# Nanobody changes against 6-carboxy-5,6,7,8-tetrahydropterin synthase

Target, 6-carboxy-5,6,7,8-tetrahydropterin synthase: MKEKFISTKVFDGYSTVFRQWRAEETHCKYLHGYGVSFLITFEGELDERNWVWDFGGMKRAKGTIDGKSPKDWMDYMFDHTLVVAEDDPYAYAFKKMDEAGVAQVRIVPAVGAERFAQFVFTKVDEFVQEETEGRVSVRRVEFRENNKNSAIYEPR

Starting nanobody, numbered sequentially along the chain: QVQLVESGGGLVQAGDSLRLACAASGITSNIVAMGWFRQAPGKEREYIARIFSTSGRAYYADSVKGRYTISRDNAKNTAYLQMNSLKPEDTANYYCAARRAGGWGSPDDPYDYWGQGTQVTVSS

Here is the predicted structure of the unmutated complex.
């Protein structure tokens, strides 16, 4: 039985806009700009260089997430973007803003701190499991929307 | 928490095609990959193919590359193995397997869930 180790990677500096359209009783129903960051926790056996995962690999991976390197995918999804739940009643209107060149719209299954953590987890976990042939997986993802609030997705 | 059920096995002649299905039930939203293995009598279990849930990328063992195709219907949580140009050497019990998100497996047993198997017999 080989020891398992934990390593982390932070993706920060994102300017992301979204709304939680079902939150009718709060200001969260309106579009807001957020300073967004993700902390991704990897777990696995060390490779021959005594690393869990080569963090440079997030930019130079042979595999992709939706046709992009992991870093480029994170930037594409969250940097200067308007992230919209696919069931948002105004999704069509937001797509028209993208077509008009006034927003960079990204459609996702659901929005919110917990759902963004889960979404990133799902994409990155599959990527690293594929890249390392199962040696490394994602243990959890923390989404942080400001210095006080975050949400963690960690499947048991 | 995930159950896998294989179907589609049977007796066929060399050169025939056969399609296996593996239906997943239970908590299937956390399956990251599904794969197929086979075991002939007196031999060790052999990896055949796997497919990743989100990307849809498929991988094959050299012994079946070009003859087998793995696919997945995410709406039905079902993986398929299309087997063409079957040979007597393909005779085996075929097993479906799945790997969960977050990975719990060891290097020696990388899949978390296994089906019961379905027999494929290829006659000359």
């Amino acid at each position: 039985m080989k020891e398992k180790f934990i390593s982390t990677k932070v993706f920060d500096g994102y300017s992301t806009v979204f709304r939680q359209w079902r939150a009718e009783e709060t200001h969260c129903k309106y579009l807001h700009g957020y300073g967004v960051s993700f902390l991704i926790t990897f777990e696995g056996e060390l490779d021959e260089r005594n690393w869990v995962w080569d963090f440079g690999g997030m930019k130079r991976a042979k595999g992709t997430i939706d046709g992009k390197s992991p870093k480029d995918w994170m930037d594409y999804m969250f940097d200067h973007t308007l992230v919209v739940a696919e069931d948002d009643p105004y999704a069509y209107a937001f797509k028209k803003m993208d077509e008009a060149g006034v927003a960079q719209v990204r459609i996702v299954p659901a929005v919110g701190a917990e759902r963004f953590a889960q979404f990133v987890f799902t994409k990155v976990d599959e990527f690293v499991q594929e890249e390392t042939e199962g040696r490394v997986s994602v243990r959890r993802v923390e989404f942080r929307e400001n210095n006080k609030n975050s949400a963690i997705y960690e499947p048991r | 928490q995930v159950q896998l059920v294989e179907s589609g096995g049977g007796l066929v002649q060399a050169g025939d095609s056969l399609r296996l299905a593996c239906a997943a039930s239970g908590i299937t939203s956390n399956i990251v990959a599904m794969g197929w293995f086979r075991q002939a009598p007196g031999k060790e279990r052999e990896y055949i193919a796997r497919i990743f849930s989100t990307s849809g990328r498929a991988y094959y063992a050299d012994s079946v590359k070009g003859r087998y195709t793995i696919s997945r219907d995410n709406a039905k949580n079902t993986a398929y193995l299309q087997m063409n140009s079957l040979k007597p050497e393909d005779t085996a019990n075929y097993y479906c397997a799945a790997r969960r998100a977050g990975g719990w497996g060891s290097p020696d047993d990388p899949y978390d869930y296994w089906g019961q198997g379905t027999q494929v017999t290829v006659s000359s």

None of these binders has been made or tested; all structures and binding effects are predictions.

## G103Y

Binder G103, in CDR3, only grazes target Q129 and S137. How would G103Y change the binder's predicted engagement with the target?

Result: It weakens predicted engagement. The mutant has no reliable pose, so contacts cannot explain why, though a tyrosine ring may be too large here. The starting sequence remains the working design.

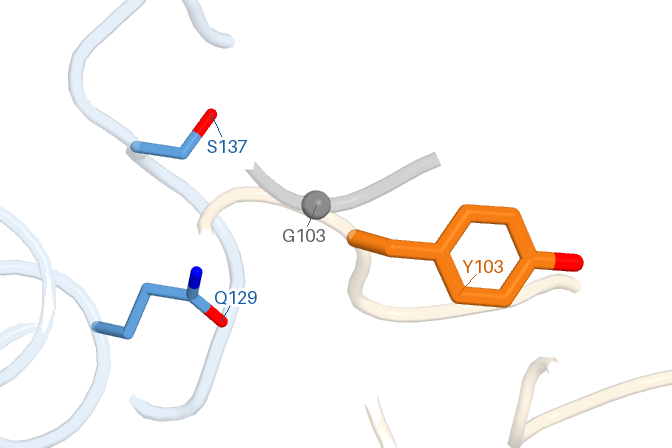
G103Y overlaid on the earlier pose near target Q129 and S137, with the old residue gray, the new one orange and the target blue. Each close-up shows one of several predicted models, with close polar atoms joined by dashes; a bond that most other predictions lack is treated as absent in the text.

## T54R

Binder T54, in CDR2, rests against target K123 and hydrogen-bonds to E126 through both backbone and side chain. Would the binder be expected to bind better or worse after T54R?

Result: Worse, by prediction, and the change is dropped. No dependable pose emerges; arginine's positive charge may be unwelcome beside target K123.

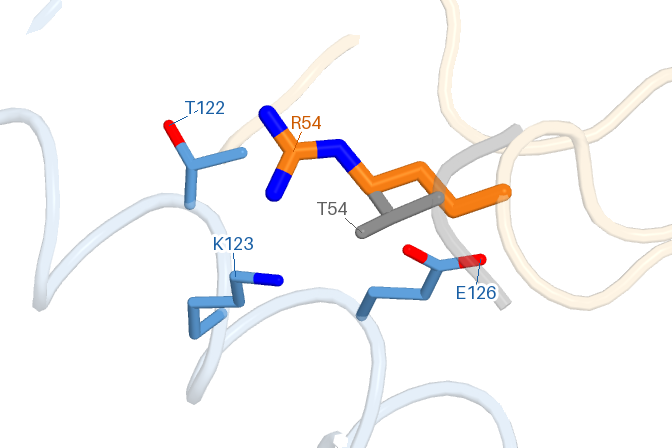
T54R beside target T122, K123 and E126.

## T54Q

The same threonine, touching target K123 and E126 on a helix, now becomes glutamine. What verdict describes the predicted binding consequence of T54Q?

Result: Improvement. Q54 keeps the backbone bond to target E126, packs against that residue, and hydrogen-bonds to K123 and the T122 backbone. Binder S53 and S55 gain bonds to target E126 and E130, respectively. A longer, uncharged side chain probably reaches along the helix without repelling the lysine. T54Q joins the working design.

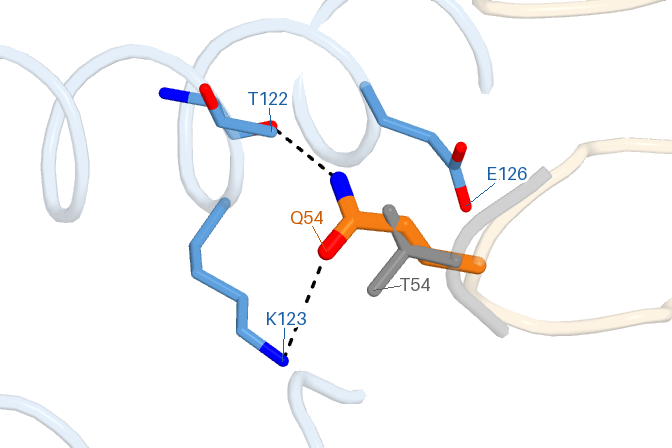
T54Q beside target T122, K123 and E126.

## G102S

The backbone of binder G102, in CDR3, hydrogen-bonds to target D125. Does G102S raise, lower or preserve predicted binding?

Result: It lowers predicted binding sharply, so glycine stays. The mutant cannot be placed with confidence. The loop may need glycine's small size or backbone freedom to approach the target.

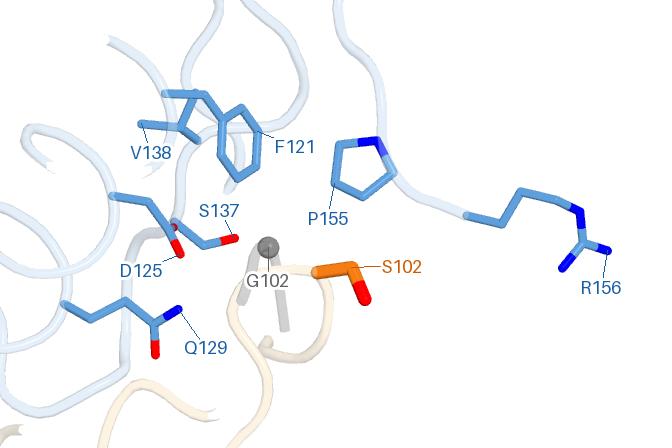
G102S overlaid on the earlier pose, near target D125, Q129 and S137.

## R57S/R100Q

Binder R57, in CDR2, forms a salt bridge with target E130 and hydrogen-bonds to the T64 backbone. Binder R100, in CDR3, bonds through its backbone to target Q129 and also to the backbone of R156. Where would R57S/R100Q stand relative to the working design?

Result: Far behind in predicted binding, with no trustworthy pose. Losing either arginine's polar contacts could matter, but this mutant cannot separate them. Neither change is kept.

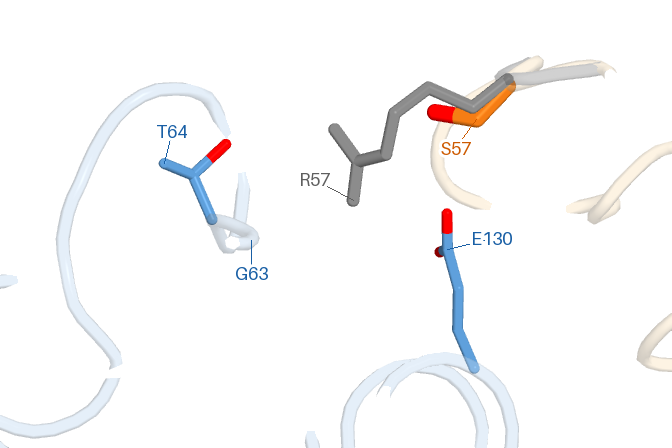
R57S overlaid on the earlier pose, near target G63, T64 and E130.

## A33L/P107Q

Binder A33, in CDR1, has no persistent target contact, while P107, in CDR3, leans on target R135. How would A33L/P107Q change engagement?

Result: It strengthens predicted engagement, and both changes enter the working design. L33 still lacks a stable contact, and Q107 still leans on target R135. Binder S55 trades a hydrogen bond to target E130 for one to E126, while binder Q54 loses its bonds to T122 and K123. These contacts do not explain the gain, and neither change can be credited alone.

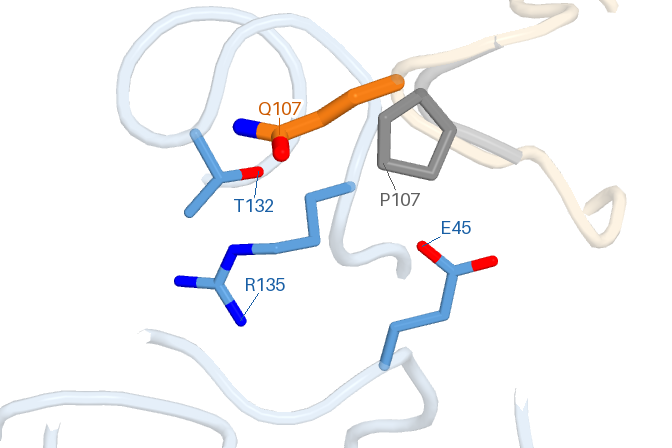
P107Q beside target E45, T132 and R135.

## A101Y

Binder A101, in CDR3, lightly brushes target F121, D125 and Q129. Would the binder bind better or worse after A101Y?

Result: Much worse, according to the prediction, and the working design is unchanged. No reliable pose is found. The loop, as it stands, may be unable to accommodate a large ring.

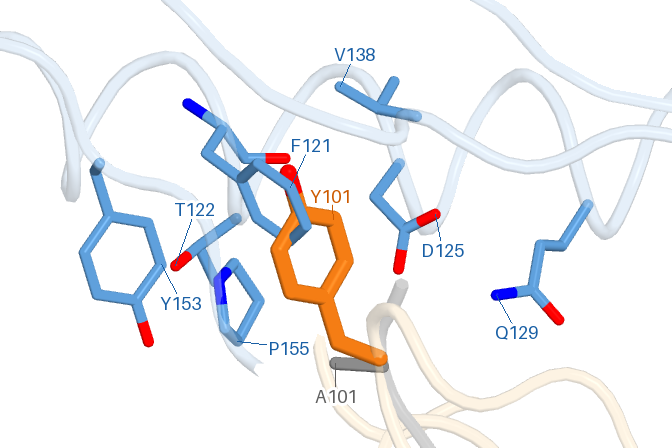
A101Y overlaid on the earlier pose, near target F121, D125 and Q129.

## Q54R/R99Q/W104Y

Binder Q54 lies against target T122 and E126, with a backbone bond to the latter. In CDR3, R99 packs against and hydrogen-bonds to target Q129, and binder W104 just reaches target K4. What verdict describes the predicted effect of Q54R/R99Q/W104Y on binding?

Result: Decline. It is a large one, with no credible pose, and all three changes are discarded. Arginine at 54 has already fared poorly alone, but the other changes may contribute.

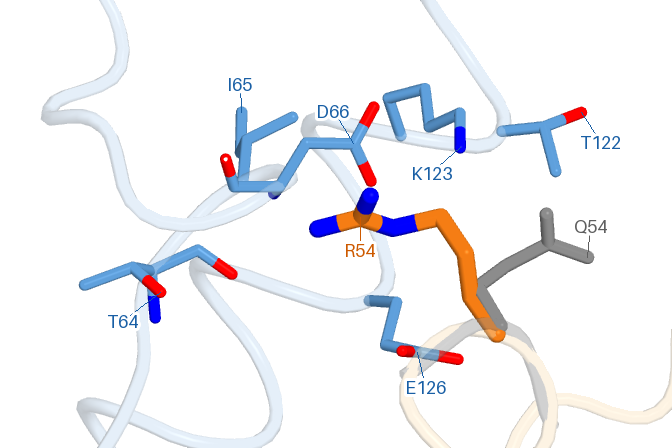
Q54R overlaid on the earlier pose, near target T122, K123 and E126.

## Q54L

Leucine replaces binder Q54, which packs against target T122 and E126 and bonds to E126 through its backbone. Does Q54L raise, lower or preserve binding?

Result: It roughly preserves predicted binding. L54 retains those contacts and also touches target K123. This suggests that a neutral side chain of about this size matters more than the amide itself. The working design keeps Q54.

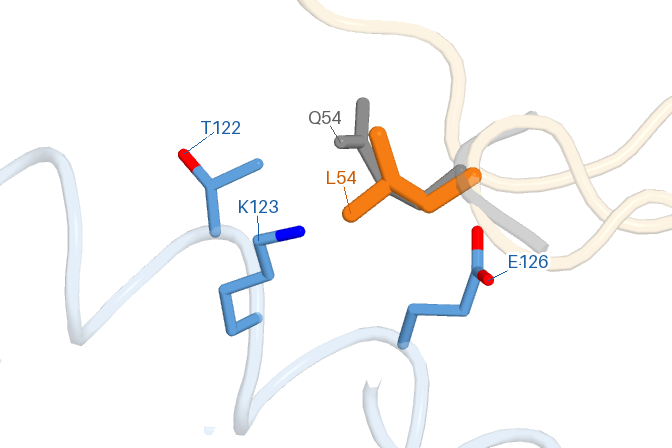
Q54L beside target T122, K123 and E126.

## Q54L/A101R

Binder Q54 sits against target T122 and E126, while binder A101 skims F121, D125 and Q129. Where would Q54L/A101R stand relative to the working design?

Result: Far behind in predicted binding, without a dependable pose, so it is set aside. Since Q54L alone makes little difference, A101R is the likely cause. Arginine may be too bulky for this loop, despite the acidic target D125 nearby.

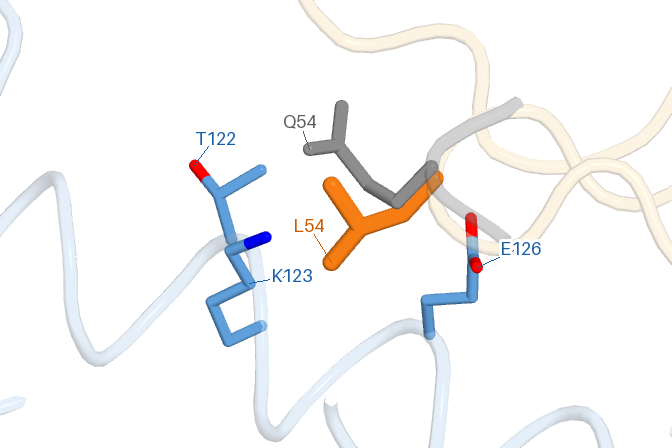
Q54L overlaid on the earlier pose, near target T122, K123 and E126.

## R99V

Binder R99 both packs against and hydrogen-bonds to target Q129. How would R99V change engagement?

Result: It greatly weakens predicted engagement, and R99 stays. The mutant's placement is uncertain, but valine is short and its side chain cannot hydrogen-bond, so losing the link to target Q129 is a plausible cause.

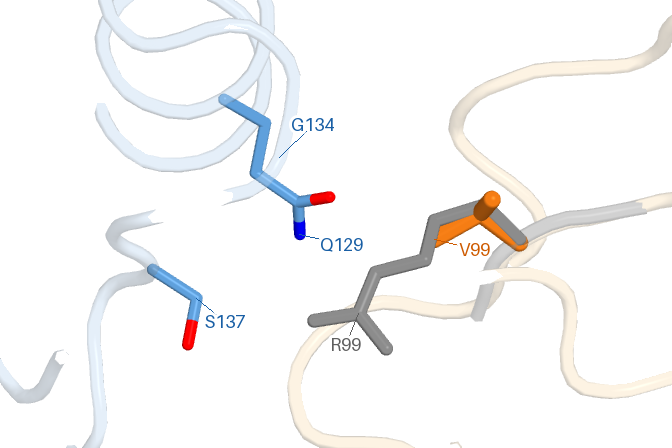
R99V overlaid on the earlier pose, near target Q129, G134 and S137.

## V32A/G105P

Binder V32, in CDR1, rests on target E126, and binder G105, in CDR3, hardly touches target G134. Would the binder bind better or worse after V32A/G105P?

Result: Far worse, by prediction, and neither change is kept. With no settled pose, the cause is unclear: alanine may give up useful packing, proline may distort CDR3, or both.

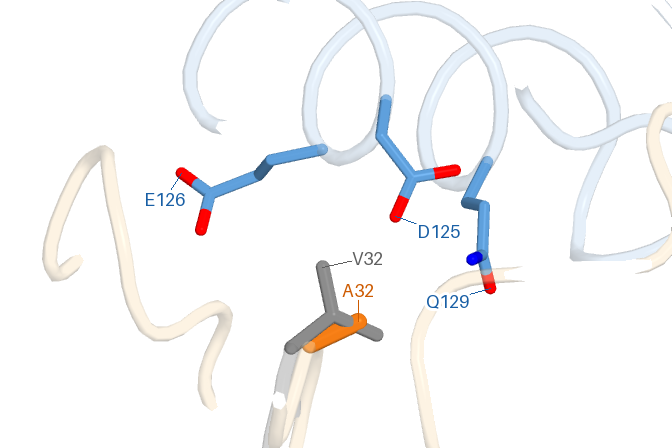
V32A overlaid on the earlier pose, near target D125, E126 and Q129.

## S53G/S55A/G102N

Binder S53 and S55 make backbone hydrogen bonds to target E126, and S55 adds one from its side chain. Binder G102 bonds through its backbone to target D125. What is the predicted binding consequence of S53G/S55A/G102N?

Result: Decline. The drop is steep, no reliable pose remains, and the mutant is discarded. The earlier G102S result makes G102N a suspect, although the serine changes are not cleared.

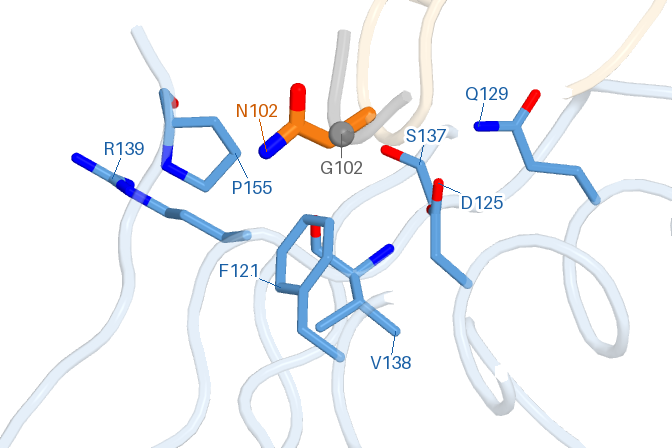
G102N overlaid on the earlier pose, near target D125, Q129 and S137.

## A101Y/G103T/P110V

In CDR3, A101 grazes target F121, D125 and Q129, binder G103 makes a backbone bond to target S137, and binder P110 has no lasting contact. Does A101Y/G103T/P110V raise, lower or preserve binding?

Result: It raises predicted binding and becomes the working design. Y101 lies against target F121, T122 and D125 and hydrogen-bonds to E126. The backbone of binder T103 bonds to target Q129, while V110 makes no regular contact.

In CDR2, F52 gains packing against target Q129, and Q54 trades packing on target T122 for hydrogen bonds to its backbone and to K123. Binder S53 and S55 each lose a bond to target E126.

Because A101Y alone fares so poorly, G103T, P110V or both probably reshape the loop, letting the ring cover the helix while its hydroxyl reaches the glutamate.

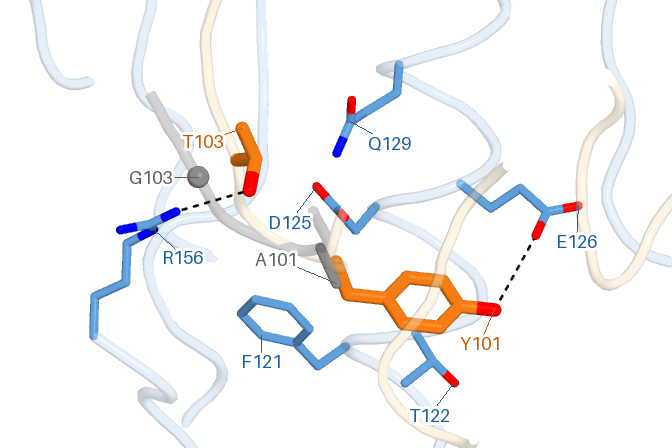
A101Y and G103T beside target F121, T122, D125, E126 and Q129.

## S53A/G105R

Binder S53 now only brushes target E126, while binder G105 shares a backbone-to-backbone hydrogen bond with target G134. Where would S53A/G105R stand relative to the working design?

Result: Far behind in predicted binding, with no convincing pose, and both changes are dropped. The close approach of the backbones may leave no room for a side chain at 105. That would also fit the mutant containing G105P, though neither isolates the position.

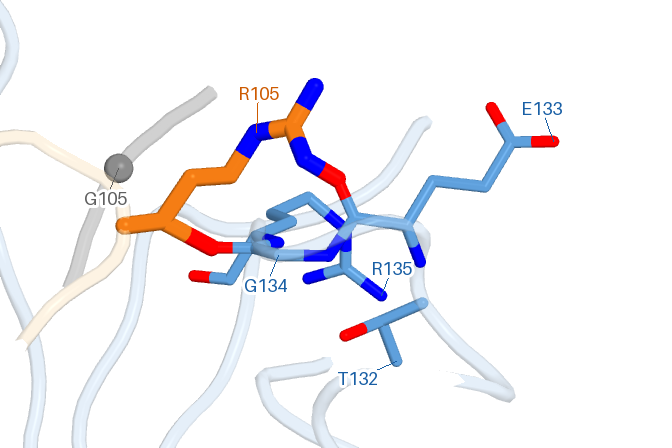
G105R beside target T132, E133, G134 and R135.

## R50K/R57G

In CDR2, R50 has only marginal contact with target E133. Binder R57 packs against and forms a salt bridge with target E130, and bonds to the T64 backbone. How would R50K/R57G change engagement?

Result: It leaves predicted engagement about the same, and the working design keeps both arginines. K50 has no stable contact and G57 scarcely reaches target E130, but binder S55 gains a hydrogen bond to E130 that may compensate. The salt bridge appears dispensable here, hinting that R100Q is the costlier half of R57S/R100Q, although the background and the replacement at 57 differ.

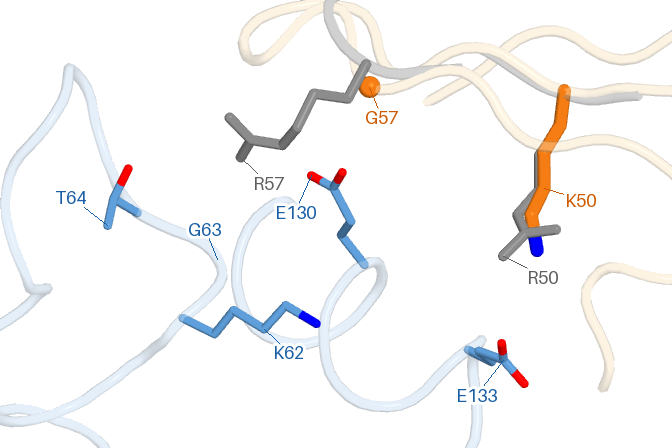
R50K and R57G near target T64, E130 and E133.

## V32N/Y101Q/W104K

Binder V32 touches target E126, and binder Y101 covers F121, T122 and D125 while bonding to E126. Binder W104 now nestles against target K4, G44, E45 and V136 and bonds to the R135 backbone. Would the binder bind better or worse after V32N/Y101Q/W104K?

Result: Worse, by prediction, so the working design stands. The pose shifts. N32 still touches target E126, Q101 packs against and bonds to target T122, and K104 does the same with target S137 while bonding to the V138 backbone. CDR2 contacts rearrange too, with F52 leaving target Q129. The new polar bonds probably fail to replace the broad packing of two aromatic rings, but no single change can be blamed.

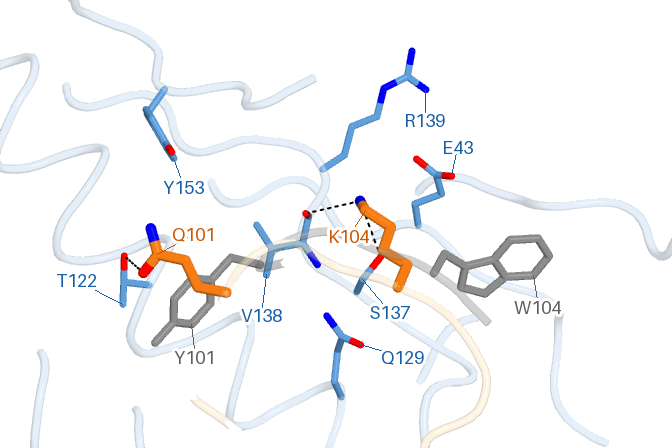
Y101Q and W104K near target T122, Q129, S137 and V138.

## The final design

The best design carries A33L/T54Q/A101Y/G103T/P107Q/P110V. It is predicted to bind far better than the starting nanobody, and its interface is modelled with confidence.

Final sequence: QVQLVESGGGLVQAGDSLRLACAASGITSNIVLMGWFRQAPGKEREYIARIFSQSGRAYYADSVKGRYTISRDNAKNTAYLQMNSLKPEDTANYYCAARRYGTWGSQDDVYDYWGQGTQVTVSS

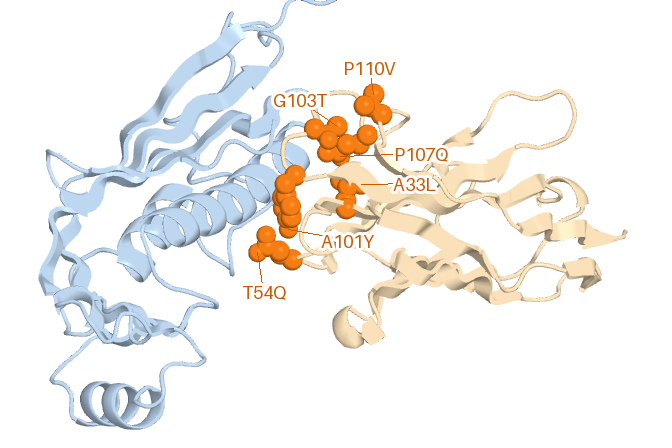
The final complex, with the target pale blue, the binder pale orange and side chains that differ from the start as orange spheres.

## What this target wants from a binder

The predictions favor a binder that grips the target helix from F121 to E130, especially E126 and Q129. Binder V32 and F52 supply nonpolar packing, while S55, Y59 and R99 supply hydrogen bonds. Position 54 does best with a neutral, medium-length side chain, glutamine or leucine. Tyrosine at 101 adds packing and a hydrogen bond, but is favored only alongside G103T/P110V.

Beside the helix, the favored CDR3 runs close to target G134 through S137, with glycines at 102 and 105 making backbone bonds and the large W104 ring providing broad packing. A33L/P107Q is also favored as a pair, for reasons the contacts leave open.

The predictions argue against arginine at 54, valine at 99, even a small serine at 102, and tyrosine at 103. Less directly, combined changes warn against arginine at 101, replacing R100 or G105, and trading the CDR3 aromatics for polar side chains. Binder R50 and R57 appear more forgiving, despite the salt bridge that R57 makes.